# Mutating a nanobody against a Chloroflexota nucleotidyltransferase

The target is a nucleotidyltransferase from Chloroflexota, possibly just one domain of it. Its site spans strands and loops that mix aromatic, aliphatic and charged side chains.

Target sequence: MTRLLGRLPRIEVDCDALGRPSRLRWEGWSEPVEVCNQWRVEEAWWRHPIQRDYYKVAGPRLLALVYRDGVDGTWHLERVYD

Starting nanobody: QVKLQESGGGLVQPGGSLRLSCASSVPIDFIDPMGWYRQAPGKQRELVAGIFSSGITDYADSVKGRFTISRDDAKNTVFLQMNSLTTEDTAVYYCNAFLIRGGRRYDYWGQGTQVTVSS

The predicted pose of the binder on its target:
Amino acid sequence: MTRLLGRLPRIEVDCDALGRPSRLRWEGWSEPVEVCNQWRVEEAWWRHPIQRDYYKVAGPRLLALVYRDGVDGTWHLERVYD
Amino acid sequence: QVKLQESGGGLVQPGGSLRLSCASSVPIDFIDPMGWYRQAPGKQRELVAGIFSSGITDYADSVKGRFTISRDDAKNTVFLQMNSLTTEDTAVYYCNAFLIRGGRRYDYWGQGTQVTVSS
Repeated sequence: MTRLLGRLPRIEVDCDALGRPSRLRWEGWSEPVEVCNQWRVEEAWWRHPIQRDYYKVAGPRLLALVYRDGVDGTWHLERVYD
Repeated sequence: QVKLQESGGGLVQPGGSLRLSCASSVPIDFIDPMGWYRQAPGKQRELVAGIFSSGITDYADSVKGRFTISRDDAKNTVFLQMNSLTTEDTAVYYCNAFLIRGGRRYDYWGQGTQVTVSS
């Protein structure tokens, strides 16, 4: 069962040569990952663009949904699957 | 999931002030943005003001300089300070939370609070 995190933490992500996540890092923890699925979201609120590149990623101890903010380039952890 | 409760509406004379509150049932840190809309009788609902979790704000031209949106993360509450009110500001004011999760867009709305400006 998946659940939404109440707060979307900023994370650090290392990428491969194609710009896809290869490692997630946060709070002293790091884990290599492989991309299982990816998609792009383009929305707007009023006159403010919302652009996200989503990646479902799998590592030895996690399956997670992360995204890269298309406006400022930051990475965020949205969901951890159990 | 997200429940929003507005308060602070009422009857006020032209030139007066009101402060609206919108309490959220969940933390507002990553609800981007939260905002206030209003709907006057016979008109379409229109955006009044919005605030992002970053603190960035935006306003409709008709209220800029008179209204101030703010947030208090500890109370999970967004406020709209409305100054220099005119009869044109008479409307039901709705709190809104805009959210994208799992690639899906969600909009959550409060029940609304009436603001009436009359002499």

Numbering runs sequentially along each chain rather than by an antibody scheme. All structures and binding outcomes here come from computation, not measurement. Each candidate mutates the parent, the best nanobody so far, which stays in place unless a candidate is carried forward.

## Phe30 to Leu, Ile100 to Met

Q: Phe30 in CDR1 rests on target Arg7 and Leu8. Ile100 in CDR3 contacts target Val41, Glu43, Ile50 and Arg52. What do other hydrophobic residues do here?

A: The candidate is predicted to bind worse and has no reliable pose. Either mutation may disturb the fit.

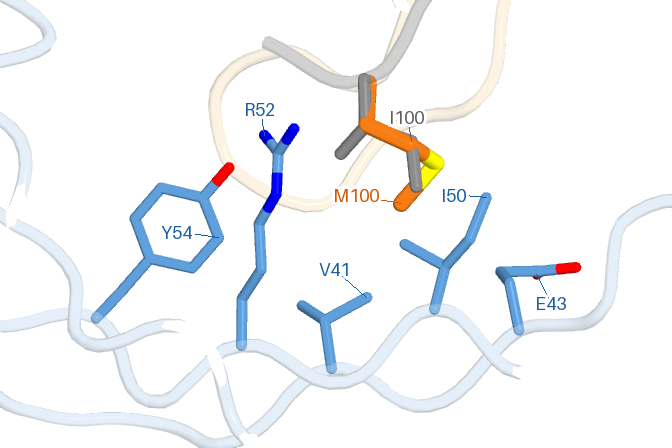
Ile100 to Met near target Val41, Glu43, Ile50 and Arg52, with the old side chain gray, the new orange and target residues blue. In every panel, a dashed line is a polar contact in that particular model; the discussion ignores those that don't recur across predictions.

## Phe52 to Asp, Phe98 to Leu, Gly102 to Leu

Q: Phe52 in CDR2 and Phe98 in CDR3 both touch target Trp45, along with His48 and Ile50 respectively. Gly102's backbone hydrogen-bonds to target Glu78. How does replacing all three fare?

A: The modelled interaction gets much weaker, and placement is uncertain. Stripping two rings from Trp45 while introducing a charge is plausibly costly.

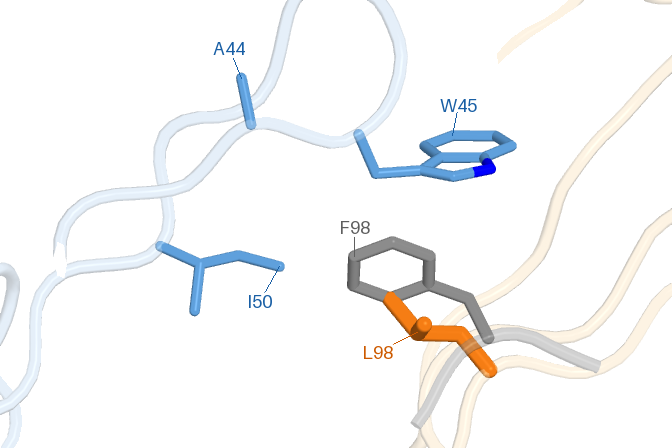
Phe98 to Leu, laid onto the parent's pose, near target Ala44, Trp45 and Ile50.

## Phe30 to Trp, Gly50 to Leu, Arg105 to Ile

Q: Phe30 lies against target Arg7 and Leu8, Gly50 grazes target Trp45, and Arg105 forms a salt bridge with target Glu43. What follows from these hydrophobic replacements?

A: They are predicted to diminish binding greatly, leaving no dependable pose. Isoleucine cannot form the salt bridge, and leucine may crowd Trp45.

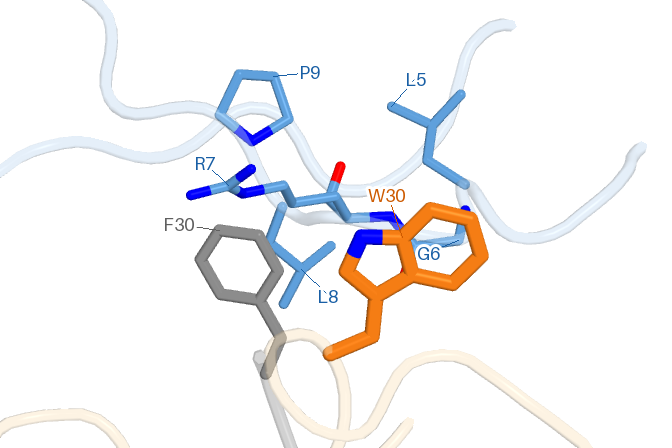
Phe30 to Trp, laid onto the parent's pose, beside target Leu5 through Pro9.

## Phe52 to Leu, Arg105 to Trp

Q: Phe52 contacts target Trp45 and His48, while Arg105 pairs with target Glu43. What happens when both change?

A: The candidate is far inferior by the score and cannot be placed confidently. Losing the charge opposite Glu43 is a likely cause, though not an isolated one.

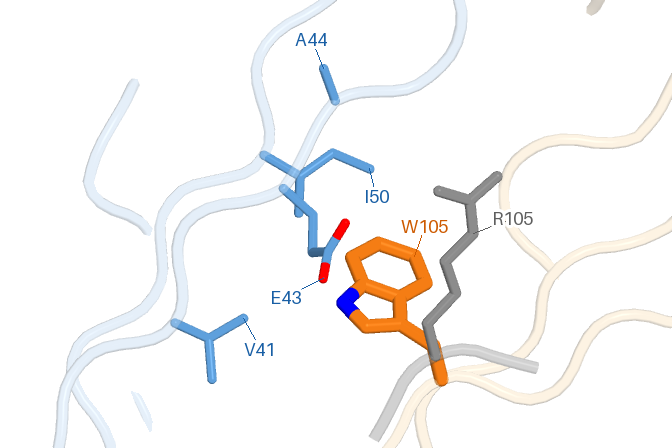
Arg105 to Trp, laid onto the parent's pose, near target Val41, Glu43, Ala44 and Ile50.

## Pro33 to Leu, Gly102 to Arg

Q: Pro33 in CDR1 sits on target Trp45, and Gly102 bonds to target Glu78 through its backbone. What do larger residues do?

A: Predicted binding is about unchanged, and the parent stays. Leu33 still touches Trp45. Arg102 keeps the backbone bond and reaches target Leu65 and Arg79, while binder Asp32 gains a salt bridge with target Arg52. Repulsion between Arg102 and Arg79 may offset these gains.

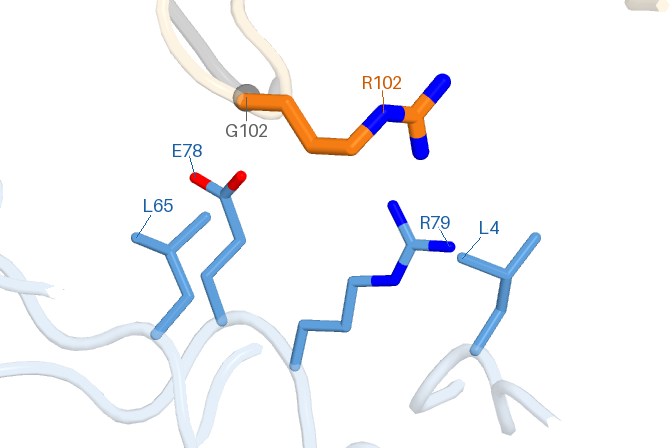
Gly102 to Arg near target Leu65, Glu78 and Arg79.

## Asp29 to Thr, Phe30 to Ser, Pro33 to Glu

Q: These CDR1 residues touch target Arg7 (Asp29 and Phe30), Leu8 (Phe30) and Trp45 (Pro33). How does this polar trio compare?

A: It is predicted to weaken binding sharply, with no trustworthy pose. Serine probably sacrifices packing, and glutamate may suit the tryptophan poorly.

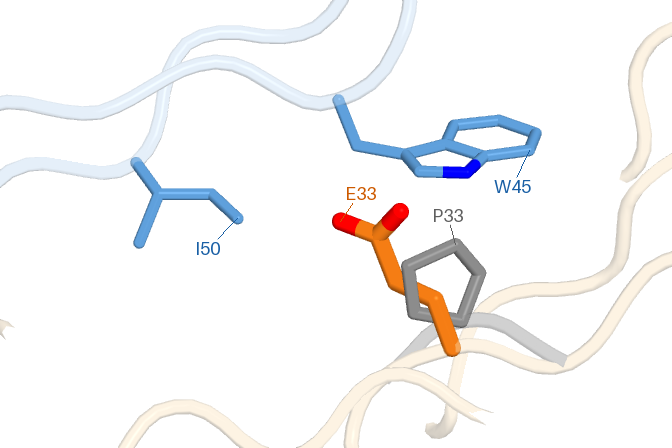
Pro33 to Glu, laid onto the parent's pose, near target Trp45 and Ile50.

## Pro33 to Ala, Met34 to Tyr, Arg101 to Leu

Q: Pro33 touches target Trp45, and Met34 has no steady contact. Arg101 in CDR3 meets target Leu8 and Glu78, close to the like-charged target Arg52. What is the combined effect?

A: The modelled interaction gets stronger, and all three mutations are carried forward. Ala33 stays on Trp45, Tyr34 brushes it, and Leu101 rests on Glu78. Binder Asp32 pairs with Arg52, and binder Arg105 bonds to target Ala44's backbone, although binder Tyr37 loses its hydrogen bond to Trp45. Relieved repulsion near Arg52 may contribute.

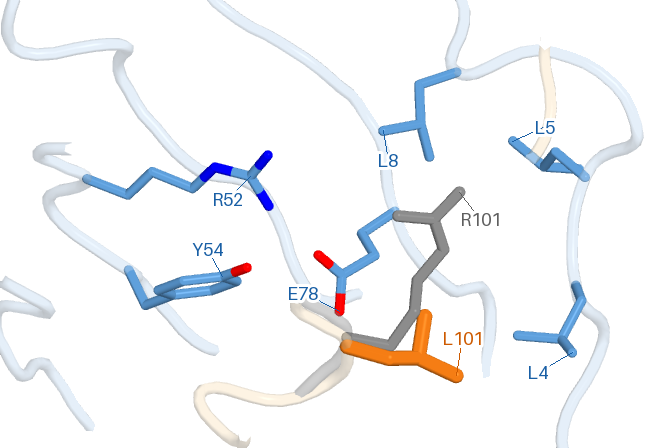
Arg101 to Leu near target Leu8, Arg52, Tyr54 and Glu78.

## Asp58 to Glu, Leu99 to Ser

Q: Asp58 in CDR2 touches target Trp46, forms a salt bridge with Arg47 and hydrogen-bonds to His48. Leu99 makes no steady contact. What do these substitutions do?

A: The candidate is inferior by the score. Glu58 retains only the Trp46 contact, Ser99 gains none, and binder Tyr59 loses its backbone bond to target Arg47. Glutamate's extra carbon probably misplaces the carboxylate.

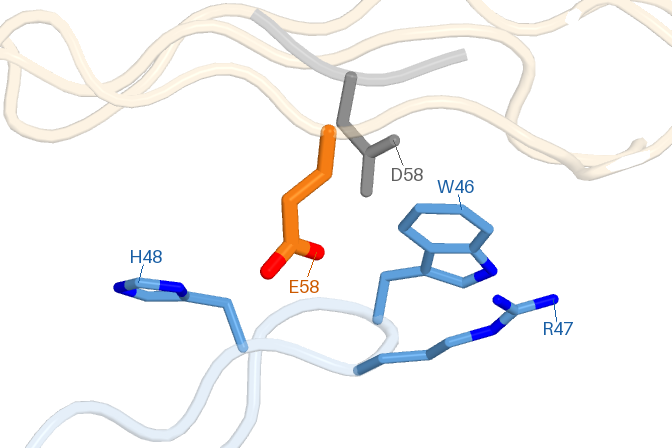
Asp58 to Glu beside target Trp46, Arg47 and His48.

## Asp58 to Thr, Phe98 to Ile

Q: Asp58 engages target Trp46, Arg47 and His48, and Phe98 covers target Trp45 and Ile50. How do beta-branched replacements fare?

A: They are predicted to bind much worse, and the pose is unresolved. Losing the charge, the ring or both could explain this.

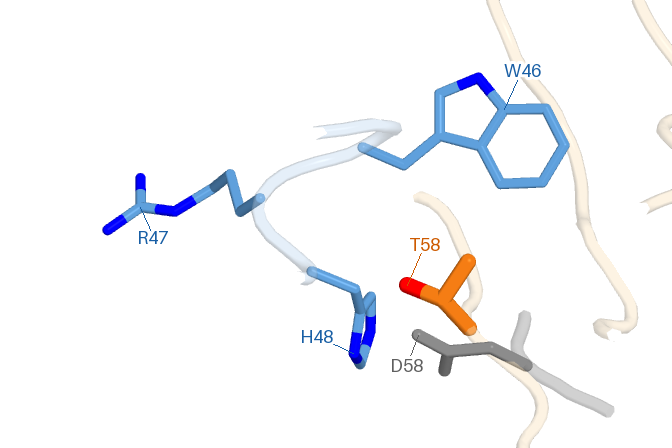
Asp58 to Thr, laid onto the parent's pose, beside target Trp46, Arg47 and His48.

## Tyr59 to Val, Phe98 to Glu, Gly102 to Asn

Q: The backbones of Tyr59 and Gly102 bond to target Arg47 and Glu78 respectively. Phe98 lies on target Trp45 and Ile50. What results from changing them together?

A: The modelled interaction gets far weaker, without a convincing pose. A carboxylate against that hydrophobic patch is the likeliest liability.

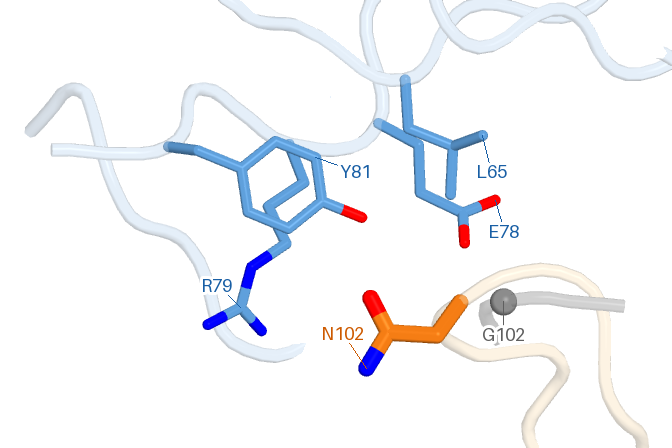
Gly102 to Asn, laid onto the parent's pose, near target Leu65, Glu78 and Arg79.

## Asp58 to Glu, Ile100 to Leu, Leu101 to Ala

Q: Asp58 holds target Trp46 through His48, Ile100 touches target Glu43, Ile50 and Arg52, and Leu101 meets target Glu78. How does this combination compare?

A: It is predicted to diminish binding. Glu58 again keeps only Trp46, and binder Tyr59's backbone bond disappears. Leu100 trades Ile50 for target Val41, while Ala101 merely grazes target Tyr54 and Glu78. The repeated losses point toward Glu58.

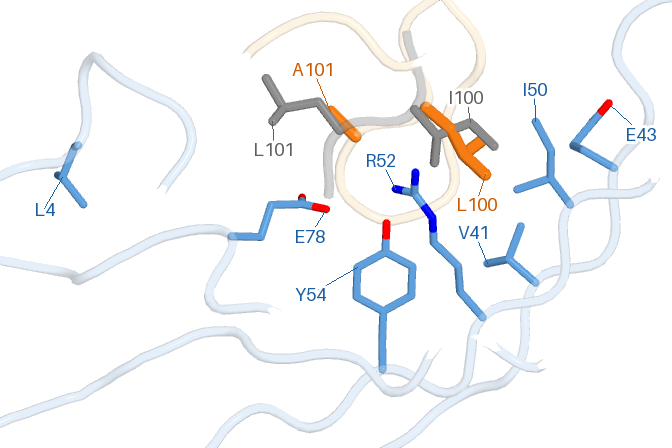
Ile100 to Leu and Leu101 to Ala near target Val41, Glu43, Ile50, Arg52 and Glu78.

## Ser53 to Arg, Tyr59 to His

Q: In CDR2, Ser53 has no steady contact, and Tyr59's backbone bonds to target Arg47. What do arginine and histidine bring?

A: They are predicted to boost binding, and both enter the parent. His59 preserves the backbone bond. Arg53 reaches a hydrogen bond with target Tyr67, which may outweigh its nearness to the positive target Arg52.

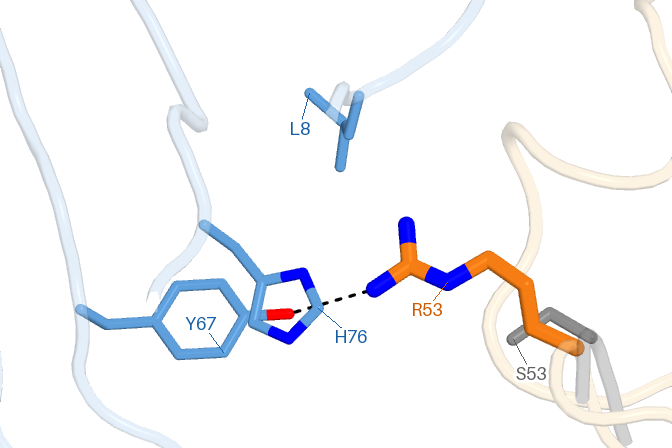
Ser53 to Arg near target Leu8, Tyr67 and His76.

## Phe30 to Asn, His59 to Gln, Gly102 to Asn

Q: Phe30 now rests on target Leu4 and Gly6. His59 and Gly102 make backbone bonds to target Arg47 and Glu78. How do amide side chains perform?

A: The candidate is far inferior by the score. Both backbone bonds survive, but Asn30 only skims target Gly6 and Arg7, suggesting that lost packing on Leu4 matters.

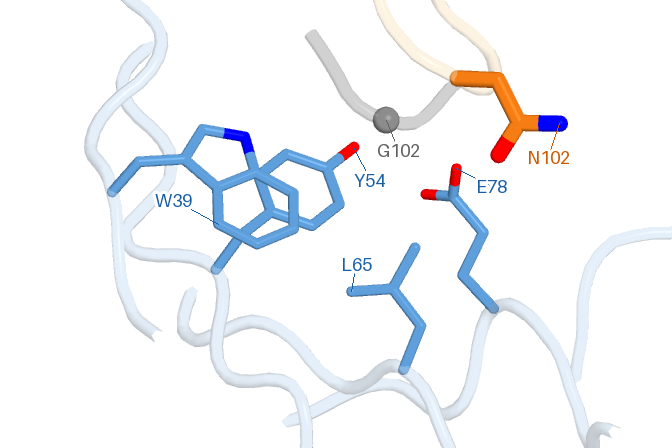
Gly102 to Asn near target Trp39, Tyr54, Leu65 and Glu78.

## Asp29 to Glu, Phe30 to Ser, Gly35 to Val

Q: Asp29 currently lacks a steady contact, Phe30 touches target Leu4 and Gly6, and Gly35 brushes target Trp45. What does this CDR1 combination do?

A: It is predicted to weaken binding greatly, and no clear pose emerges. Serine again removes the ring, while valine may crowd Trp45.

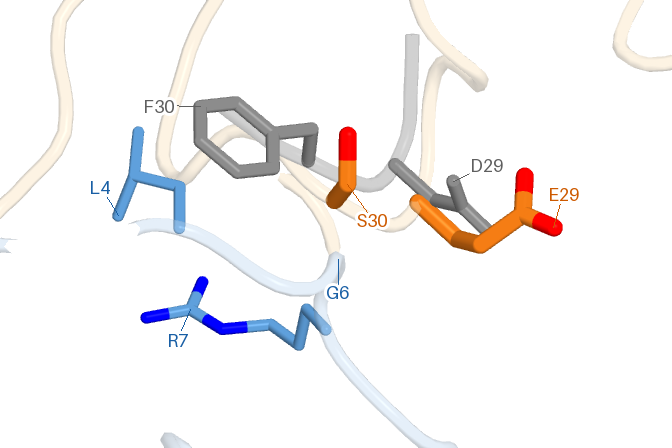
Phe30 to Ser and Asp29 to Glu near target Leu4, Gly6 and Arg7.

## Asp58 to Arg, Phe98 to Leu, Ile100 to Thr

Q: Asp58 pairs with target Arg47. Phe98 and Ile100 share target Ile50, also touching Trp45 and Glu43 respectively. What follows when all three change?

A: The modelled interaction gets much weaker, with placement in doubt. Arg58 would face a like charge, and the smaller CDR3 residues probably cover less hydrophobic surface.

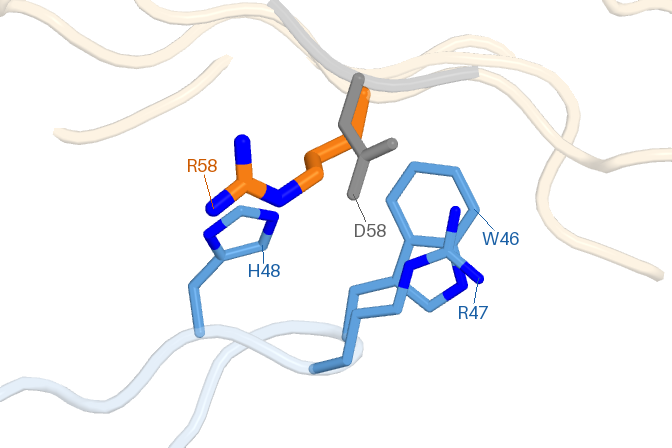
Asp58 to Arg, laid onto the parent's pose, beside target Trp46, Arg47 and His48.

## Phe30 to Tyr, Phe52 to Leu

Q: Phe30 contacts target Leu4 and Gly6, and Phe52 contacts target Trp45 and His48. How does this pair fare?

A: The candidate is predicted to bind better and becomes the parent. Tyr30 adds target Leu5, and Leu52 keeps both contacts. Binder Gly102 gains a backbone bond to target Tyr54, while binder Arg105 loses its bond to target Ala44. Position 52 apparently needs no ring, which casts further suspicion on the earlier Arg105 to Trp.

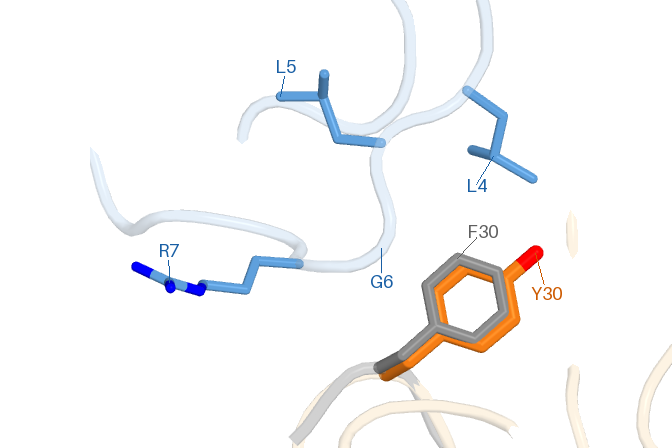
Phe30 to Tyr beside target Leu4 through Arg7.

## Asp29 to Glu, Ile100 to Leu, Gly103 to Ser

Q: Asp29 skims target Gly6 and Arg7, and Gly103 skims target Val41 and Tyr54. Ile100 touches target Glu43 and Ile50, with a backbone bond to Arg52. What do these modest changes do?

A: They are predicted to strengthen binding and are carried forward. Glu29 reaches target Pro9, as does binder Tyr30, which leaves Gly6. Leu100 adds packing on Arg52, and Ser103 remains peripheral. Binder Asp32 gains a salt bridge with target Arg7, though binder Arg53 nears that same charge and binder Gly102 loses a bond to target Trp39. Glu29 and Leu100 both appeared in weaker candidates, so context probably matters.

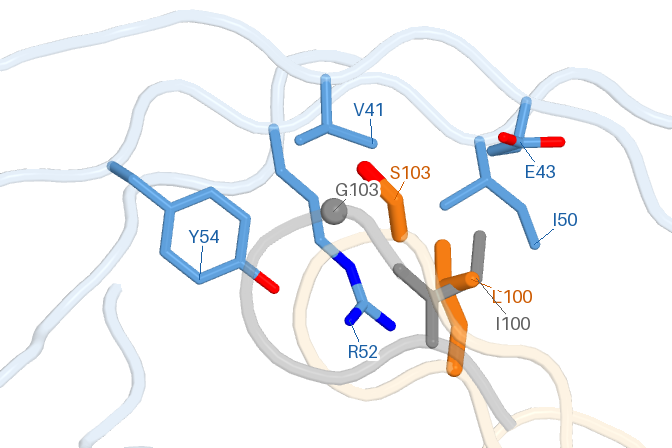
Ile100 to Leu and Gly103 to Ser near target Val41, Glu43, Ile50 and Arg52.

## What the target wants

This last candidate is the best overall, far superior to the start by the score, with a confidently predicted interface.

Final nanobody: QVKLQESGGGLVQPGGSLRLSCASSVPIEYIDAYGWYRQAPGKQRELVAGILRSGITDHADSVKGRFTISRDDAKNTVFLQMNSLTTEDTAVYYCNAFLLLGSRRYDYWGQGTQVTVSS

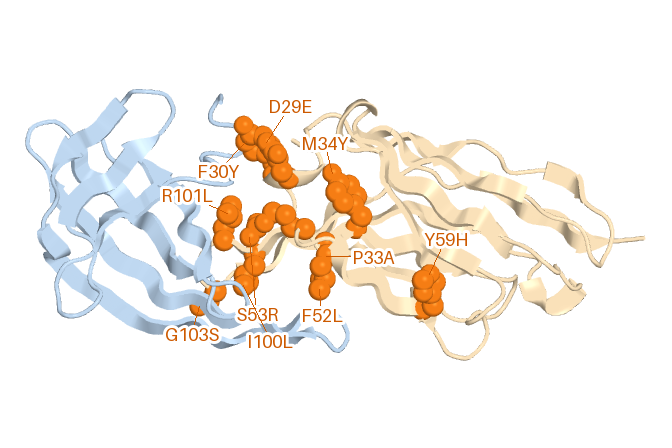
The final complex, with the target pale blue, the binder pale orange and side chains that differ from the start as orange spheres.

The predictions favor hydrophobic cover for target Trp45 and Ile50, supplied by binder Ala33, Leu47, Leu52, Phe98 and Leu100. They favor tyrosine or phenylalanine at binder position 30, against the target's N-terminal loop, and leucine at 101, against target Glu78.

Around this packing, they favor matched charges: binder Asp58 with target Arg47, binder Arg105 with target Glu43, binder Asp32 with target Arg7 and Arg52, and binder Arg53 with target Asp69, alongside its bond to Tyr67. Binder positions 59, 100 and 102 add backbone hydrogen bonds.

They disfavor small polar residues at 30, charges or added bulk crowding Trp45, and replacing Phe98, Arg105 or Asp58, the last even with glutamate. Since mutations always came in groups, these individual preferences remain inferences.